# Designing a nanobody against an archaeal HIT domain-containing protein

The target was a HIT domain-containing protein from Archaea.

Target sequence: MEDLPKPMDGAVFYEDAKLYACLANNPKSKGHCVVVWKKRVRDIHSLSRKNFLHLMDITEKVHNVLMKVTKTTKVYMMYLDEIKHIHWHLIPRYKIAGYTLLKEKPKQLQEKDLKLASKLYKELKKK

Starting nanobody, numbered sequentially along the chain: QVQLVESGGGSVQAGGSLRLSCAASGYTDGIYSTAWFRQAPGKGDERVAVIRIYTNRPNYADSVKGRFTISQDNAKNTVYLQMNSLKPEDTALYYCASVGVDESGKKETNWGQGTQVTVSS

Co-folded model of the target and the binder:
């Protein structure tokens, strides 16, 4: 059974015992991030309340930092898990409103994009 | 461009301890990985430990697991290697290397000059 792809080296900007956040390997927009629950659990209804709240707490923090770092006014948050491994997408929207961004063909994460991981890491450490 | 300077090497009896430092200067914001290598007489280079900067996640060679600890102090741009229970076979030139992206976003690997560790029986 296939699982989530391994993050690019230098793309993981947050990790704790239960989850990590990284730049997406195939972003739909610059700064597209994923928050991943480490243990392979089939769906969010299988998480304890405590674990779900932790996942959402970190996802919100990443969302807020992502808005700040990318200077966008909107970040789409999506849960579309077809591989039975809990993860959340955070997709910055720059110029286009509505569904147009979600129809975009994903690109390939580049080395130059890894500077965003450095910025997100530093911003998350502030508080 | 990043410069790495090692320190803390020296001579110690078997069973002793040493702490190595790898201090980074220049554009250090983009460094995401730092490793310690060693080169013993008559042997090839061995990566003994690596740390992922953003996650603080270490990894070790089997030969040093349980005896060596890699750590970081981001405020000082310094990575450490605590070496305990040293053996004569740990005698080597120890040097650090960092991987990151430079100011233009280009991937870059930088190497230090090394610091000698000698363990006598």
């Amino acid at each position: 059974m296939e699982d989530l792809p391994k993050p690019m080296d230098g793309a993981v900007f947050y990790e704790d015992a239960k989850l990590y956040a990284c730049l997406a390997n195939n972003p739909k927009s610059k700064g597209h991030c994923v928050v991943v629950w480490k243990k392979r659990v089939r769906d969010i209804h299988s998480l304890s309340r405590k674990n779900f709240l932790h996942l959402m707490d970190i996802t919100e923090k990443v969302h807020n930092v992502l808005m700040k770092v990318t200077k966008t006014t909107k970040v789409y948050m999506m849960y579309l898990d077809e591989i039975k491994h809990i993860h959340w997408h955070l997709i910055p929207r720059y110029k286009i409103a509505g569904y147009t961004l979600l129809k975009e063909k994903p690109k390939q994460l580049q080395e130059k994009d890894l500077k965003l991981a450095s910025k997100l890491y530093k911003e998350l450490k502030k508080k | 461009q990043v410069q790495l300077v090692e320190s803390g090497g020296g001579s110690v009896q078997a069973g002793g301890s040493l702490r190595l430092s790898c201090a980074a200067s220049g554009y250090t914001d983009g460094i995401y990985s730092t490793a310690w290598f060693r080169q013993a007489p008559g042997k090839g280079d061995e990566r003994v430990a690596v740390i992922r900067i953003y996650t603080n996640r270490p990894n070790y060679a089997d030969s040093v697991k349980g005896r060596f600890t890699i750590s970081q102090d981001n405020a000082k741009n310094t990575v450490y290697l605590q070496m305990n229970s040293l053996k004569p076979e740990d005698t080597a030139l120890y040097y650090c290397a960092s991987v990151g992206v430079d100011e233009s976003g280009k991937k870059e690997t930088n190497w230090g000059q090394g610091t000698q560790v000698t363990v006598s029986s």

Every structure and binding outcome described here was predicted by computation rather than measured.

## The CDR1 and CDR2 contacts

The first mutant carried G to L at position 30, Y to F at position 32 and K to R at position 107. It underperformed the starting design in silico. Binder G30 had grazed target S118, Y32 had rested against target D9 and G10, and K107 against target E111. The mutant could not be placed reliably, so its contacts were unknown. Added bulk at 30 or the missing hydroxyl at 32 may have mattered.

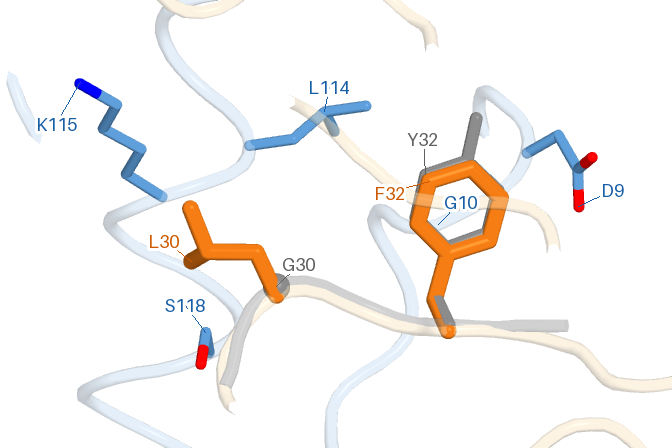
Y to F at position 32 and G to L at position 30 near target D9, G10 and S118, with old side chains gray, new ones orange and target residues blue. The close-ups each come from a single predicted structure, whose polar contacts are dashed; the text follows the consensus of the predictions, so the two can differ.

With G to N at position 30, Y to K at position 32 and Y to V at position 54, the next mutant greatly underperformed the current lead, still the starting design, in silico. Binder Y54 had lain against target V12, F13, A117, S118 and Y121. Valine would cover much less of this largely nonpolar patch, which may explain why no dependable complex emerged.

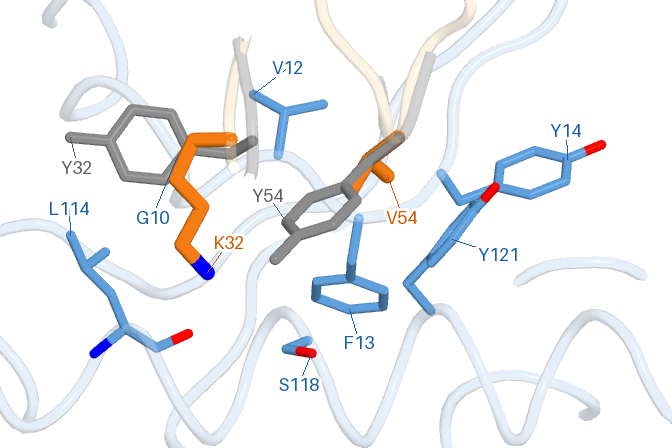
Y to V at position 54 and Y to K at position 32, overlaid on the earlier pose near target G10, V12 and Y121.

Combining D to L at position 29, Y to K at position 54 and T to N at position 55 also underperformed by a wide margin in silico. Binder D29 had formed a salt bridge with target K122, and T55 had touched target V12 and E15. The new pose was uncertain, but leucine cannot form a salt bridge, and lysine would bring charge into the nonpolar patch.

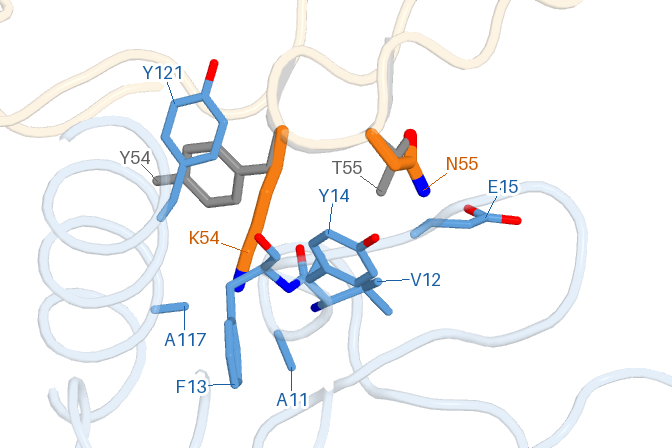
Y to K at position 54 and T to N at position 55, overlaid on the earlier pose near target V12, F13 and E15.

A mutant with D to Y at position 29 and R to N at position 57 heavily underperformed in silico. Binder R57 had paired with target E15, despite lying near the like-charged target K38. Both substitutions removed a salt-bridging charge, a plausible reason for the lack of a convincing binding mode.

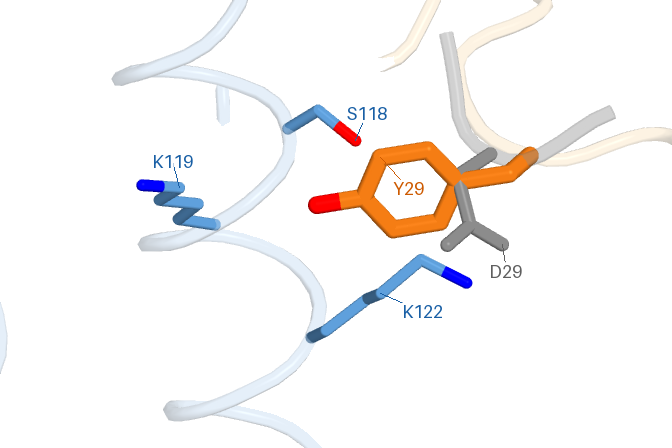
D to Y at position 29 beside target S118, K119 and K122.

Next came Y to A at positions 27 and 32 with Y to K at position 54, which underperformed severely in silico. Binder Y27 had only brushed target K115, whereas the other two tyrosines had made fuller contact. Losing so much aromatic surface probably contributed to the unresolved pose.

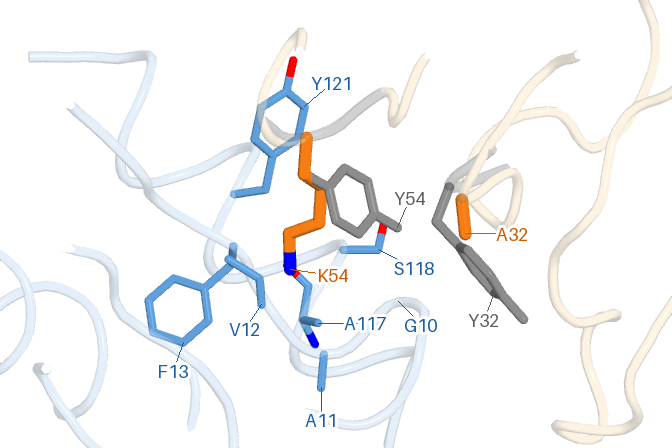
Y to K at position 54 and Y to A at position 32, overlaid on the earlier pose near target G10, V12 and Y121.

Y to F at position 54, paired with T to Y at position 55, underperformed greatly in silico. No reliable complex was obtained even though binder position 54 kept its ring. Its hydroxyl may have mattered, or a tyrosine at 55 may have been too large for the space beside target V12 and E15.

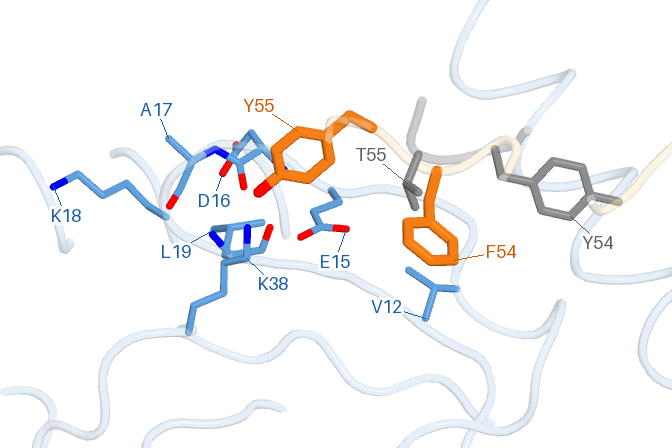
Y to F at position 54 and T to Y at position 55, overlaid on the earlier pose near target V12, E15 and K38.

Another mutant brought together Y to D at position 32, Y to N at position 54 and R to K at position 57. In silico it underperformed by far, and its placement was unclear. Lysine preserved the charge facing target E15, but both rings were gone, and binder D32 might have been repelled by target D9.

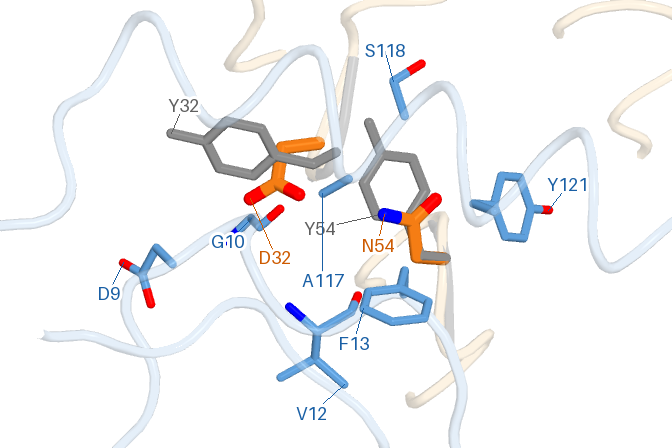
Y to N at position 54 and Y to D at position 32, overlaid on the earlier pose near target D9, V12 and Y121.

The set of Y to R at position 32, Y to W at position 54 and R to M at position 57 underperformed markedly in silico. Arginine could in principle pair with target D9, but no trustworthy pose supported this. Tryptophan may have fitted the patch poorly, and methionine offered no charge to target E15.

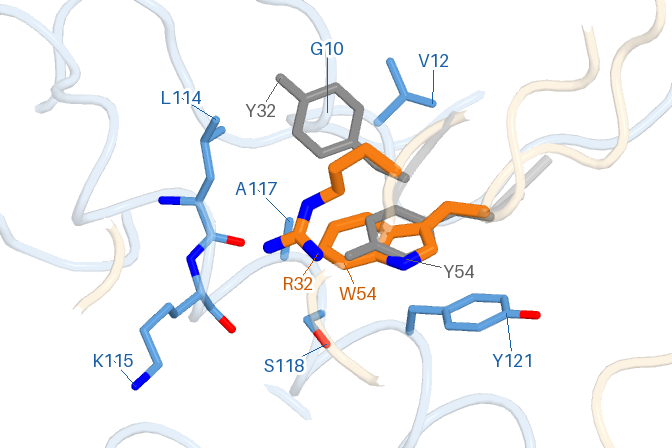
Y to W at position 54 and Y to R at position 32, overlaid on the earlier pose near target G10, V12 and Y121.

When Y to N at position 32 accompanied R to P at position 57, the mutant greatly underperformed in silico. Binder Y54 was intact, yet the complex was poorly defined. Asparagine offered less surface to target D9 and G10, while proline removed the charge facing target E15 and may have distorted the binder's backbone.

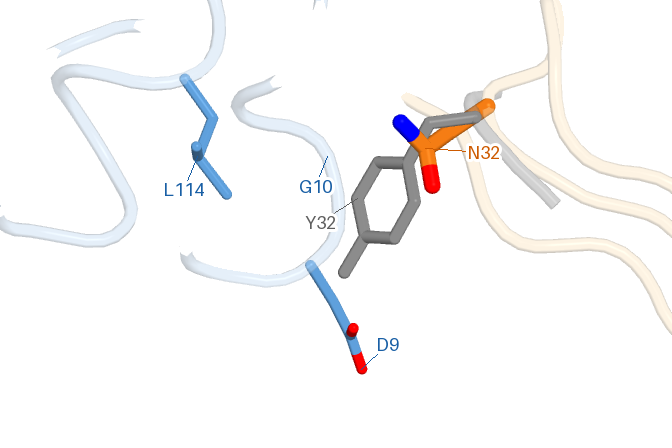
Y to N at position 32, overlaid on the earlier pose near target D9, G10 and L114.

## CDR3, CDR1 and the helical face

Y to S at position 32 with E to M at position 103 underperformed heavily in silico, with no settled pose. Binder E103 had hydrogen-bonded to target K115 through the backbone, which methionine could in principle still do. The lost ring at 32, or the lost negative charge near that lysine, seemed a likelier cause.

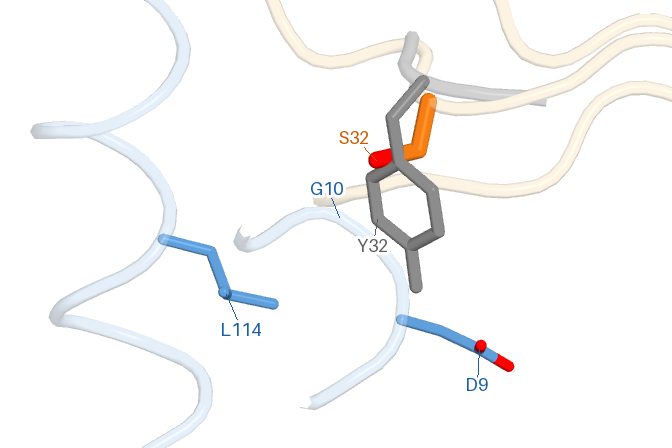
Y to S at position 32, overlaid on the earlier pose near target D9, G10 and L114.

A mutant with G to N at position 30 and K to R at position 107 greatly outperformed the starting design in silico and became the current lead. Binder R107 still lay against target E111 and added a salt bridge and a backbone hydrogen bond to it; arginine's broad guanidinium group suits a carboxylate. N30 lightly touched target K115 and S118, while D29 lost its packing against target K122.

The contacts pointed to arginine, although neither substitution was tested alone. Each had appeared in an underperforming mutant, suggesting that the accompanying changes, which both times included binder Y32, had been the problem.

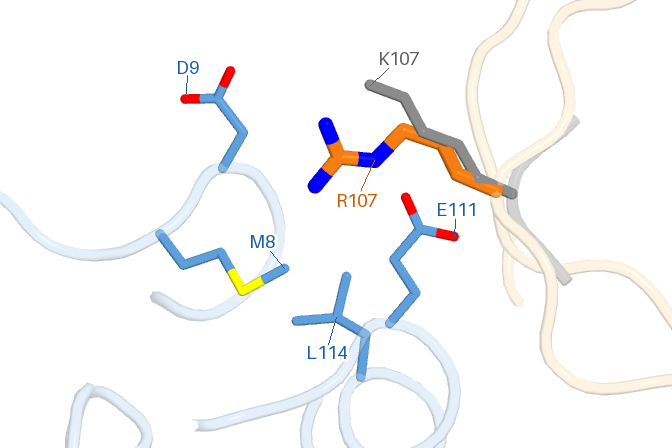
K to R at position 107 beside target M8, D9, E111 and L114.

On this background, N to E at position 30, D to P at position 102 and G to R at position 105 underperformed severely in silico. Binder D102 had just reached target K115, and G105 had shared a hydrogen bond between backbones with target K112. The mutant's pose was indeterminate; adding proline and removing glycine may have reshaped CDR3.

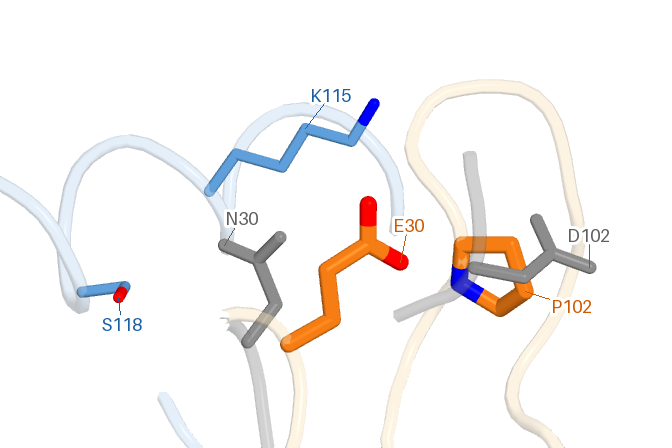
N to E at position 30 and D to P at position 102, overlaid on the earlier pose near target K115 and S118.

The combination of D to E at position 29, Y to G at position 54 and R to P at position 57 greatly underperformed the current lead in silico. Glutamate retained the charge facing target K122, but CDR2 gave up both its ring and its partner for target E15. That probably explained the absence of a credible complex.

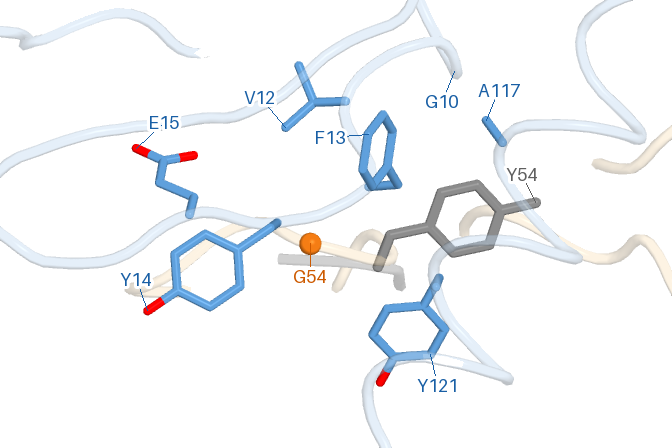
Y to G at position 54 near target V12, F13, A117 and Y121.

With N to D at position 30, R to K at position 52 and D to S at position 102, the mutant outperformed the current lead in silico and replaced it. Binder D30 formed a salt bridge with target K115 and a hydrogen bond with target S118, where asparagine had made only glancing contact. S102 gained a backbone hydrogen bond to target K115, and binder Y27 also hydrogen-bonded to that lysine. K52 skimmed target D9, whereas arginine had made no steady contact.

Moving a negative charge from 102 to 30 apparently served target K115 better, though the three contributions could not be separated. The salt bridges of binder D29 and R107 were no longer seen, but both residues kept backbone hydrogen bonds.

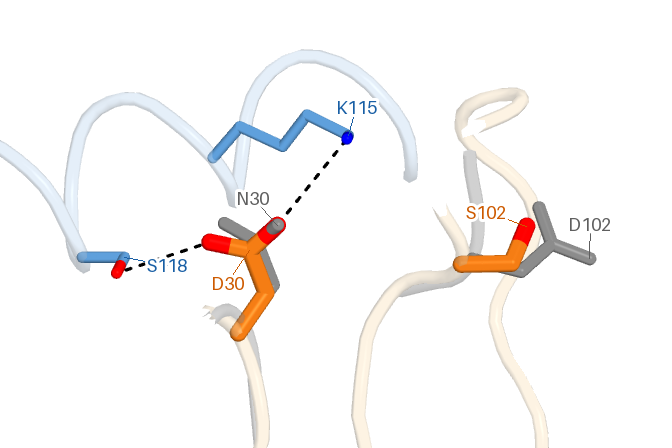
N to D at position 30 and D to S at position 102 beside target K115 and S118.

S to R at position 102 together with G to A at position 105 underperformed the new lead by a wide margin in silico. Binder R102 and E103 lacked the earlier backbone hydrogen bonds to target K115, and A105 leaned on target K112 in place of glycine's hydrogen bond. Binder R107 regained its salt bridge and D29 its packing, evidently without compensating. Extra positive charge and bulk may have pushed CDR3 away from the lysines.

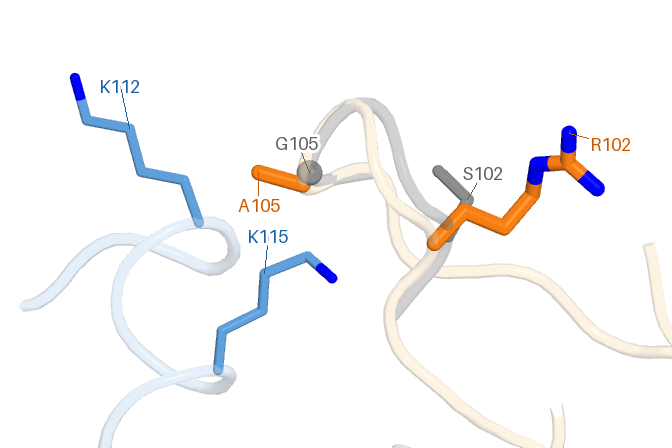
G to A at position 105 and S to R at position 102 beside target K112 and K115.

D to F at position 29 with S to D at position 102 also underperformed greatly in silico. Binder D29 had made backbone hydrogen bonds with target S118 and K122, but F29 held no steady contact, and D102 merely grazed target K115. Binder Y27, E103 and R107 lost hydrogen bonds, while D30 shifted toward target K122 and Y32 met target L114. Since earlier leads had tolerated D102, phenylalanine was the likelier cause of this rearrangement.

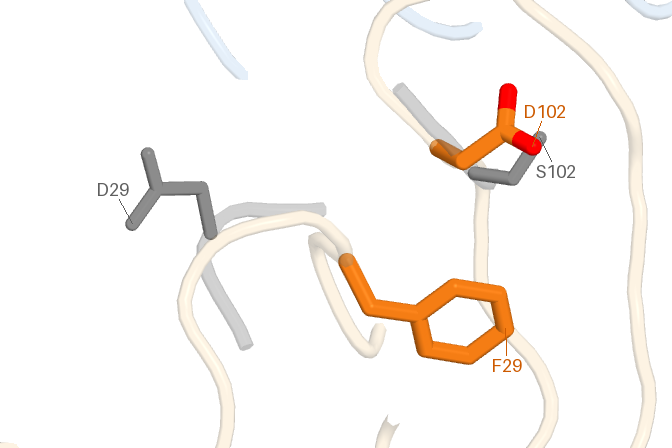
D to F at position 29 and S to D at position 102, with the old binder overlaid on the new pose and no target residue close enough to draw.

## The surfaces beneath binder Y54 and Y32

A mutant bearing I to V at position 53 and Y to G at position 54 underperformed heavily in silico and could not be positioned with confidence. Binder I53 had made only slight contact with target Y121, and valine was a modest change. Stripping the ring from the neighboring position was the more probable explanation.

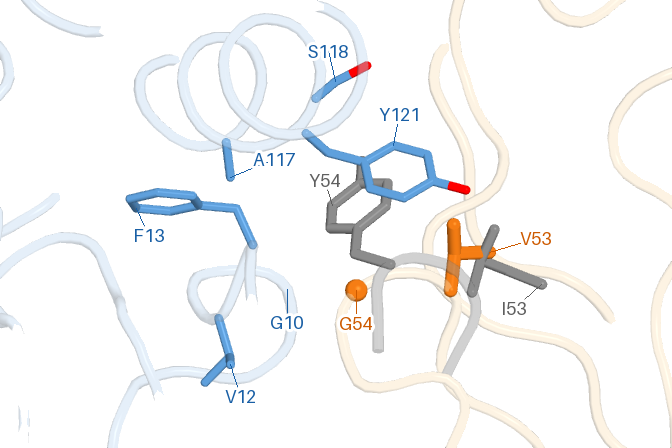
Y to G at position 54 and I to V at position 53, overlaid on the earlier pose near target V12, F13 and Y121.

D to Y at position 30 with Y to T at position 32 greatly underperformed the current lead in silico. The binding mode was again uncertain. Tyrosine could not reproduce aspartate's salt bridge with target K115, and threonine would cover less of target D9 and G10.

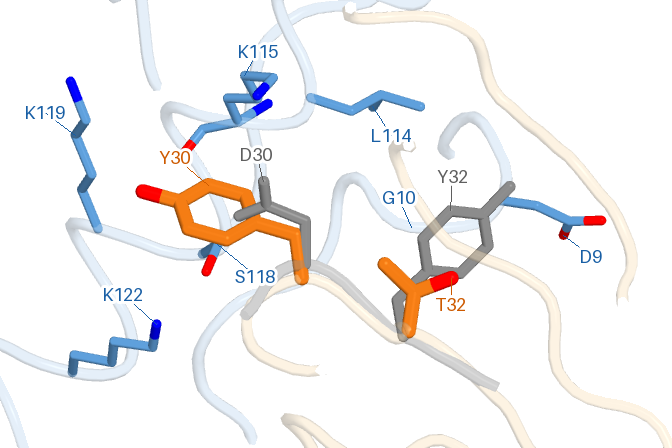
D to Y at position 30 and Y to T at position 32, overlaid on the earlier pose near target D9, G10, K115 and S118.

## The complete interface

The best design carried G to D at position 30, R to K at position 52, D to S at position 102 and K to R at position 107. It greatly outperformed the starting design in silico, with a confidently predicted interface.

Final sequence: QVQLVESGGGSVQAGGSLRLSCAASGYTDDIYSTAWFRQAPGKGDERVAVIKIYTNRPNYADSVKGRFTISQDNAKNTVYLQMNSLKPEDTALYYCASVGVSESGKRETNWGQGTQVTVSS

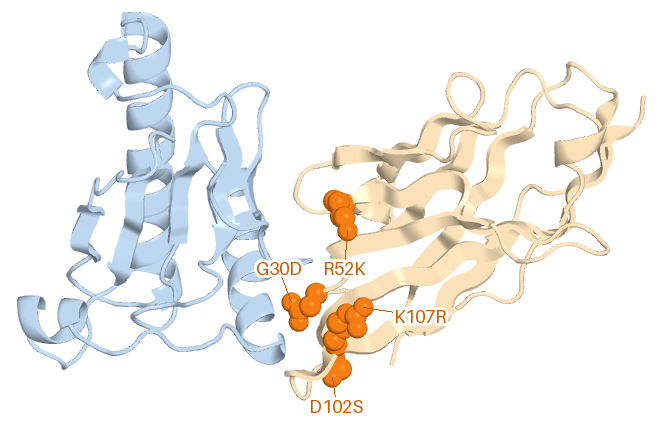
The final complex, with the target pale blue, the binder pale orange and side chains that differ from the start shown as orange spheres.

The predictions favored keeping binder Y54 on the patch around target V12, F13, A117 and Y121, and binder Y32 against target D9 and G10. Every mutant that replaced either underperformed, even with another aromatic residue, although each also carried other substitutions. Nearby, the favored design retained a compact T55, a positive R57 for target E15, and framework N74 hydrogen-bonded to target Y121.

Along the helical face, the models favored polar partners, especially for target K115. Binder D30 supplied the charge, Y27, S102 and E103 supplied hydrogen bonds, and V101 lay against target L114 and K115. Aspartate at binder position 29 suited target S118 and K122, glycine at 105 suited target K112, and arginine at 107 suited target E111. The predictions argued against bulky uncharged residues at 29, 30 and 55, proline at 57 or 102, added positive charge in CDR3 near the target's lysines, and the loss of either contact tyrosine at 32 or 54.